Refining a nanobody against the toxin HigB-2

The nanobody covers a surface of the bacterial toxin HigB-2 formed by its N-terminal strand and the helices beside it. The strand offers an open backbone edge and acidic side chains, while the helices mix nonpolar, polar and acidic groups. All structures and binding outcomes here are computed predictions, and none comes from an assay.

Target sequence: MEFIETPTFTCMITALLADDEYLGLQTVLVQDPSCGDVIKNGGGIRKMRYAAQGRGKSGGIRVIYYWIKDEHQIYTLVAYPKARKDTLSDREVAILREFVKEL

Starting nanobody: QWQLVESGGGLVQAGGSLRLSCTASGFSISTYDAGWYRQTAGNEREWVAWIDRRDTTKYADSVKGRFTISRDNAKNTVYLQMNSLKPEDTAVYYCAADRRRSSGGFRRTYWGQGTPVTVSS

Here is the predicted structure of the unmutated complex.
Amino acid sequence: MEFIETPTFTCMITALLADDEYLGLQTVLVQDPSCGDVIKNGGGIRKMRYAAQGRGKSGGIRVIYYWIKDEHQIYTLVAYPKARKDTLSDREVAILREFVKEL
Amino acid sequence: QWQLVESGGGLVQAGGSLRLSCTASGFSISTYDAGWYRQTAGNEREWVAWIDRRDTTKYADSVKGRFTISRDNAKNTVYLQMNSLKPEDTAVYYCAADRRRSSGGFRRTYWGQGTPVTVSS
């Protein structure tokens, strides 16, 4: 499995998780790349929820990613605290859809 | 085009030893941080050992003094020497290689498929 982080994702995830917690997130996706829900009209982008051990329920984050099964690739696109934001806007989804369309 | 291939897993008795190997192809391990992660049957996920590109090592408390991570850049390979194995070391072991910055600004991380290790009592 190859993970490719957008620069935006790298900035966001570094602020949200310690390196060992982020490693744990990646192992969830290695085991089950389909674990995230497909986002309607997103061109195949998915959203998953992740909470590192010991952070409790309010410490959870959302991760938006795109899985290319045949290439064994996961593009990690954005991350944000769940408490701050529940769903992406239609505008945000459209931006990500256009990005993954070029992949 | 890129591969990260793990080997050396298997069944071993408690107190025994195994050496895991993780060989990269399509990229040079010398420019990457690398390490091992494990997942037990109980869905417990644990970072095991890490080695940066300067050969600085870090270990989880559960394996300190028993496990040794090393890298051979000429063979493009990362090793995990596991000694004094215990039944709680039973897990699927994953190799990872992580480059915090690559050309073009995208961070890349490679994961192997995992190699199972079973330690019997």

Numbering runs sequentially along each chain, not by an antibody scheme. At the start, binder R107 and T109 in the CDR3 loop and W111 in the framework form backbone hydrogen bonds with target E5, F3 and M1, respectively. Each round makes replacements in the binder and is judged against the parent sequence, the best design so far.

Round 1 replaces R with K at position 100, G with N at 105 and R with L at 107, all in CDR3. The predicted outcome is a loss of affinity. K100 loses the salt bridge to target D19, and L107 keeps the backbone bond to target E5 but cannot pair with its charge. N105, like the glycine, only grazes target P7. The lost salt bridges are plausible causes, though the effects cannot be separated. The parent sequence stays.

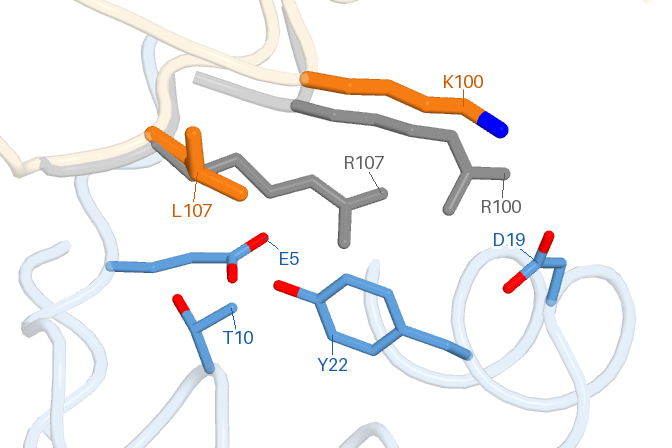
R to L at 107 and R to K at 100 near target E5, T10, D19 and Y22, with old side chains gray, new ones orange and target residues blue. Throughout, dashed lines are the polar contacts of just the one model drawn; the text counts only contacts that most of the models share.

Round 2 changes R to G at position 100, and the modelled hold on the target is neither tighter nor looser. Glycine gives up the salt bridge to target D19, so that bridge seems dispensable, which shifts suspicion for round 1 toward position 107. The glycine is not kept.

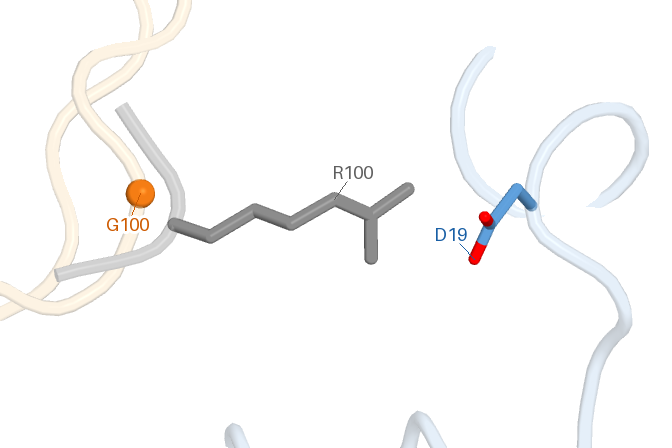
R to G at position 100, beside target D19.

In round 3, the variant with D to L at CDR3 position 98 shows better predicted binding. The aspartate has no stable contact, whereas leucine lightly touches target E5 and L23. A nonpolar side chain probably suits this spot, between an acid and a leucine, better than a negative charge. Elsewhere, binder R107 reaches target T10 and binder T109 gains a hydrogen bond to target Q26, while binder R45 leaves target V28. This becomes the parent sequence.

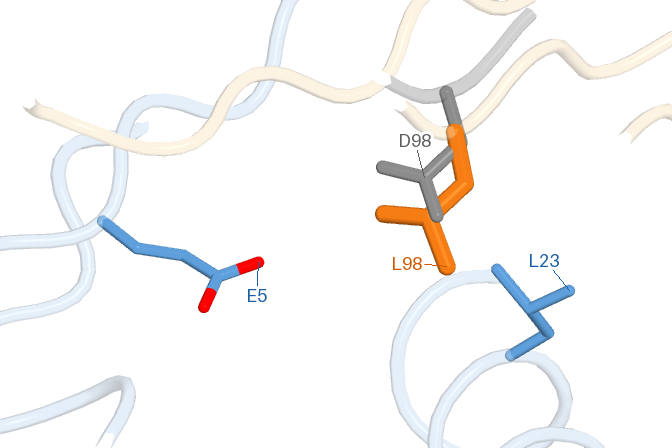
D to L at position 98, with target E5 and L23.

Round 4 combines D to T at position 52 in CDR2 with G to A at 105. Binding is predicted to be impaired. Neither residue at 52 engages the target, and both residues at 105 merely brush target P7, so the contacts do not explain the loss. The pair is dropped.

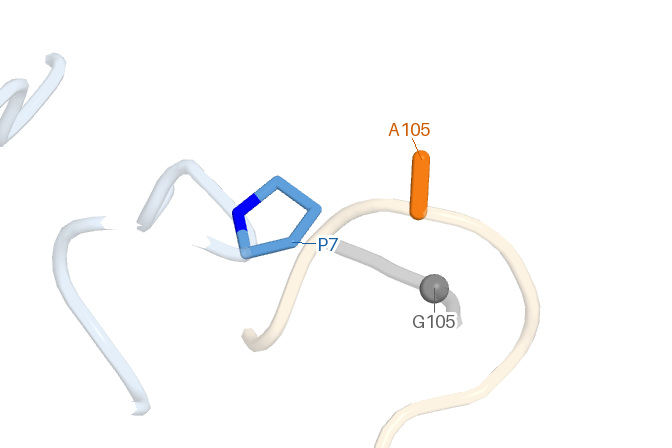
G to A at position 105, next to target P7.

Round 5 tries G to V at position 105, R to Y at 107 and T to Y at 109. The predicted outcome is a large loss of affinity. V105 still grazes target P7. Y107 stays against target E5 and T10 but loses the salt bridge. Y109 spreads across target F3, E5, Y22 and Q26 but loses the hydrogen bond to Q26. The backbone bonds survive, suggesting that extra bulk is a poor substitute for the polar pairings. The parent sequence stands.

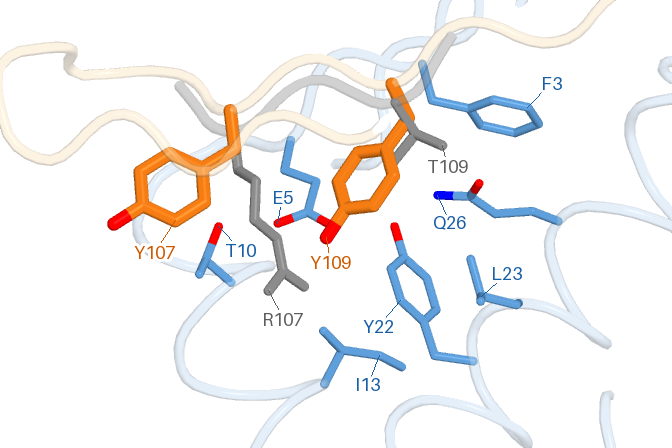
T to Y at 109 and R to Y at 107, among target residues including F3, E5, T10, Y22 and Q26.

Round 6 changes R to E at position 54 in CDR2, leaving the computed hold about the same. Neither side chain has a lasting target contact, which may be why reversing the charge does so little by itself. The parent sequence is retained.

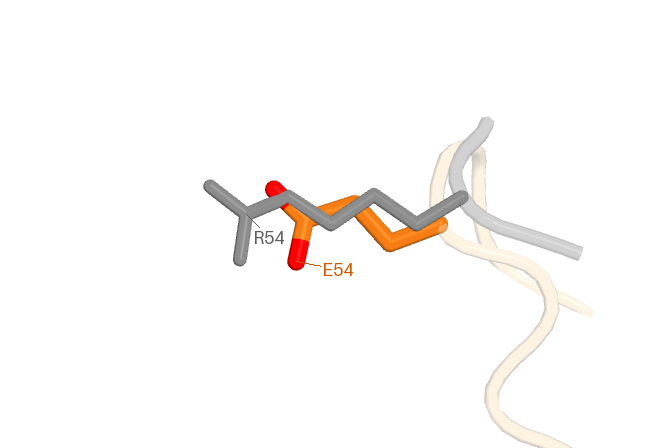
R to E at position 54, with no target residue close enough to draw.

In round 7, the variant with S to E at position 102 shows unchanged predicted binding. Although this position lies in CDR3, neither serine nor glutamate finds a steady partner on the target. The replacement is set aside.

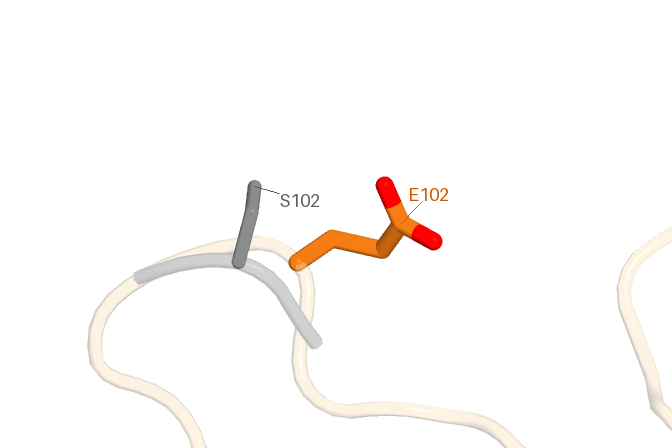
S to E at position 102, with no target residue in drawing range.

Round 8 brings together T to D at position 31 in CDR1, D to T at 52 and R to E at 54. Binding is predicted to be improved, and all three enter the parent sequence. None holds a target contact before or after, so the interface offers no explanation. Two have already appeared without benefit, which points to either D31 or the combination.

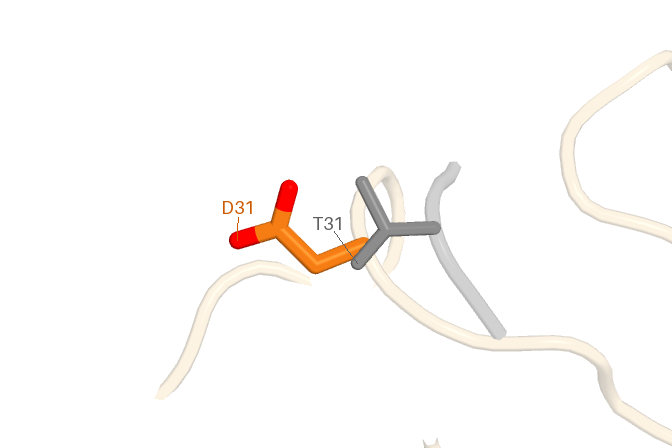
T to D at position 31, with no target residue near enough to show.

For round 9, S to T at position 28 and D to S at 33, the predicted outcome is a loss of affinity. These CDR1 positions make no steady target contact in either form. Binder R100 gains some contact with target D19, but that does not account for a loss. Neither replacement is kept.

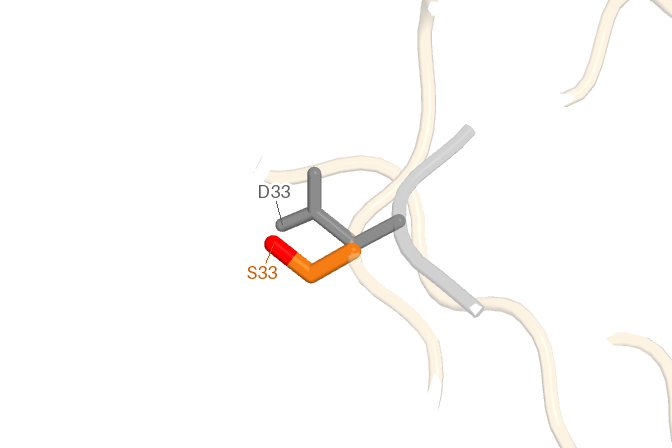
D to S at position 33, with no target residue close enough to draw.

Round 10 changes R to H at position 100, and the modelled hold is tighter. Histidine gives up the salt bridge to target D19 and has no stable contact of its own. However, binder L98 now rests against D19, binder K58 forms a salt bridge with target D20, and binder R45 meets target Q31. Since glycine brought no gain, removing arginine seems insufficient, and histidine may help its neighbors settle. H100 is carried forward.

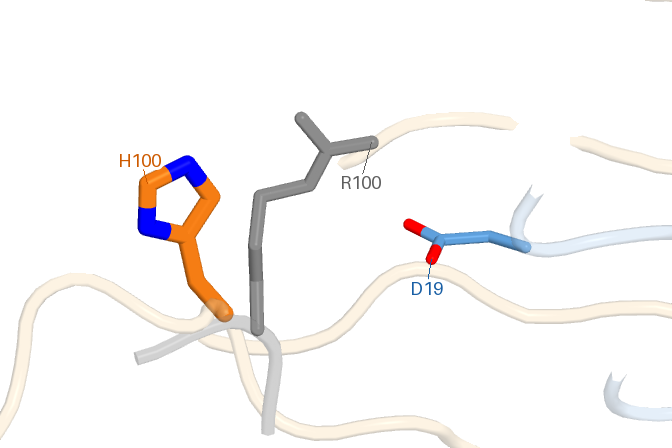
R to H at position 100, beside target D19.

In round 11, the variant with I to L at position 29 in CDR1 and R to Q at 99 in CDR3 shows better predicted binding. Neither position engages the target before or after, and binder R45 and F106 lose contact with target Q31 and E5, respectively. The contacts leave the gain unexplained. Both replacements join the parent sequence.

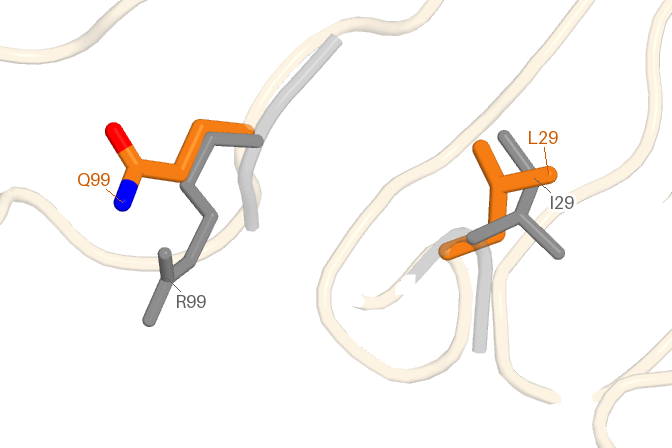
I to L at 29 and R to Q at 99, with no target residue in drawing range.

Round 12 makes one replacement, R to E at position 107. Binding is predicted to be severely impaired. The backbone bond to target E5 remains, but the salt bridge and the contact with target T10 vanish. An acid now faces an acid, so repulsion probably adds to the cost. Binder R101 forms its own bridge to E5 without rescuing the variant, and R107 stays.

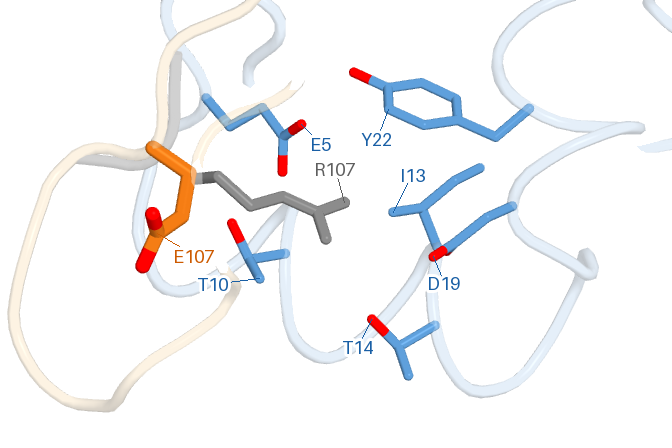
R to E at position 107, with target E5, T10, I13, T14, D19 and Y22.

For round 13, S to E at position 102 and G to A at 105, the predicted outcome is no change in affinity. Position 102 still lacks a partner. Glycine at 105 skims target E5, T6 and P7, and alanine skims E5 and P7. New contacts from binder W47 to target D20 and from binder R101 to target T10 and T14 bring no net benefit. The parent sequence stays.

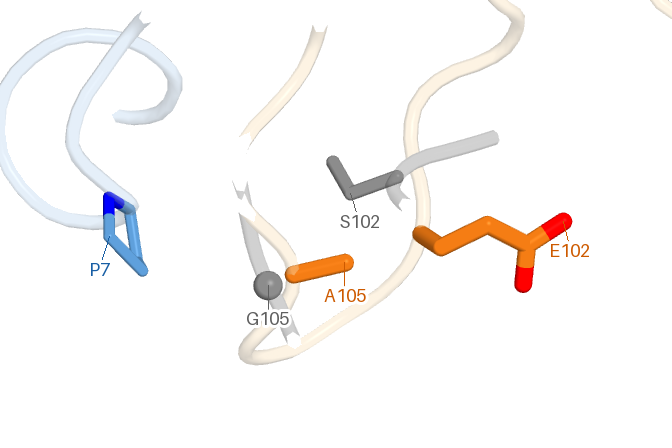
G to A at 105 and S to E at 102, with target P7.

Round 14 changes R to Y at position 53 in CDR2 and G to A at 105. The computed hold is neither tighter nor looser. Tyrosine, like arginine, has no steady target contact, and A105 only brushes target P7, while binder F106 regains target E5. Alanine again seems tolerated at this edge of the interface, but neither replacement is adopted.

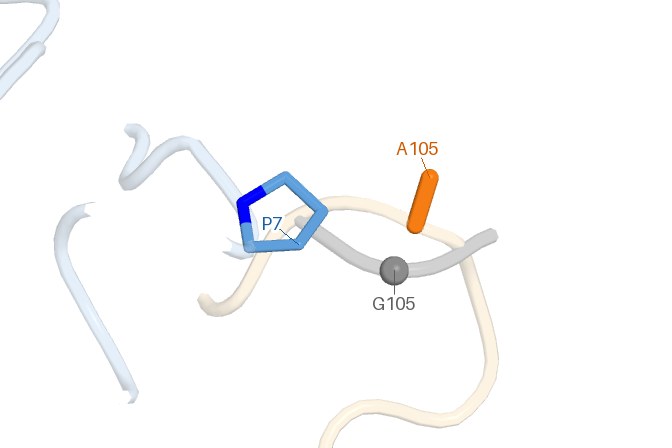
G to A at position 105, beside target P7.

In round 15, the variant with H to K at position 100 and S to P at 103 shows unchanged predicted binding. Lysine restores a salt bridge to target D19, position 103 stays out of contact, and binder Y110 gains a hydrogen bond to target E2. As in round 2, pairing with D19 appears to matter little. The parent sequence is retained.

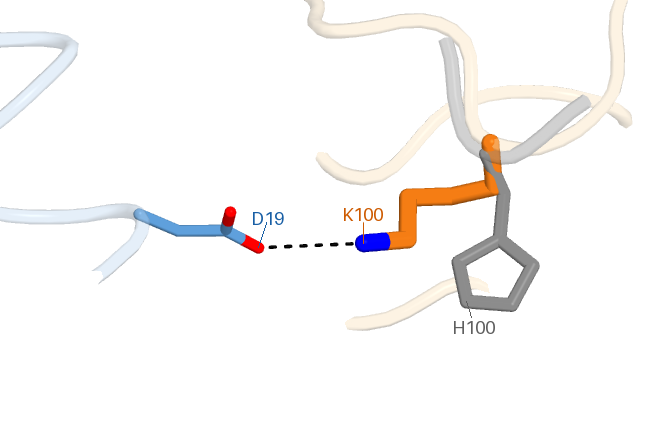
H to K at position 100, with target D19.

Round 16 pairs L to H at position 98 with F to V at 106 in CDR3. Binding is predicted to be unchanged. H98 keeps target L23 and trades D19 for Y22, while binder Y37 and W111 lose touch with L23. Phenylalanine at 106 covers target I4, T6, P7 and F99, but valine reaches only I4. Either the ring's wider reach adds little or the replacements offset each other. Neither is kept.

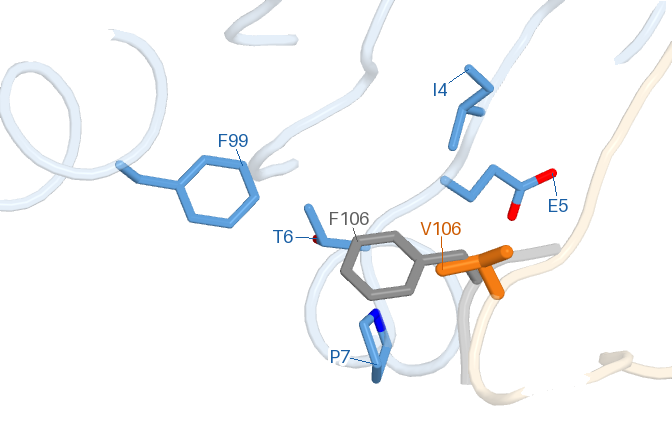
F to V at position 106, with target I4, E5, T6, P7 and F99.

For round 17, T to Y at position 109, the predicted outcome is a large loss of affinity. Tyrosine retains the backbone bond to target F3 and lies against target Y22 and Q26, but loses the hydrogen bond to Q26. Other contacts shift too, with binder L98 leaving target D19 and binder F106 trading target T6 for Y75. The ring is probably too bulky for this site, and could explain much of the loss in round 5. T109 stays.

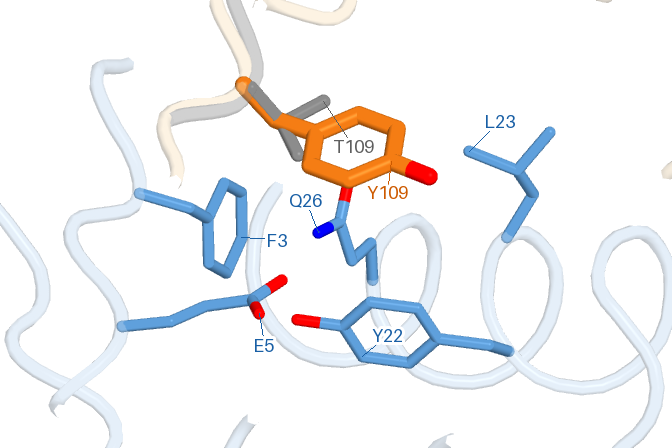
T to Y at position 109, with target F3, E5, Y22, L23 and Q26.

The best design is the parent sequence from round 11. It carries I to L at position 29, T to D at 31, D to T at 52, R to E at 54, D to L at 98, R to Q at 99 and R to H at 100. Its predicted binding is far better than the starting nanobody's, and its interface is modelled with confidence.

Final nanobody: QWQLVESGGGLVQAGGSLRLSCTASGFSLSDYDAGWYRQTAGNEREWVAWITREDTTKYADSVKGRFTISRDNAKNTVYLQMNSLKPEDTAVYYCAALQHRSSGGFRRTYWGQGTPVTVSS

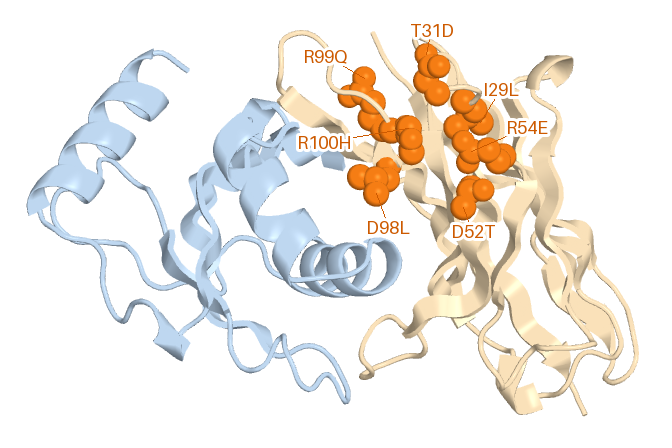
The final complex, with the target pale blue, the binder pale orange and side chains that differ from the start as orange spheres.

Against HigB-2, the predictions favor a binder that pairs its backbone with the target's N-terminal strand through positions 107, 109 and 111. The clearest preferences are arginine at 107, answering target E5, and a small, polar threonine at 109, hydrogen bonding to target Q26. At 98, near target D19 and L23, leucine is favored over aspartate. Binder R108 pairs with target E2, and the aromatic binder residues Y37, W50 and W111 gather around target L23, though no round tests them.

Position 100 favors histidine over arginine and appears not to need a salt bridge, while 106 may tolerate a smaller nonpolar residue. Positions without direct contacts can also improve predicted affinity, although those gains come only in combinations here. What the predictions disfavor most is an acid at 107 or a bulky ring at 109.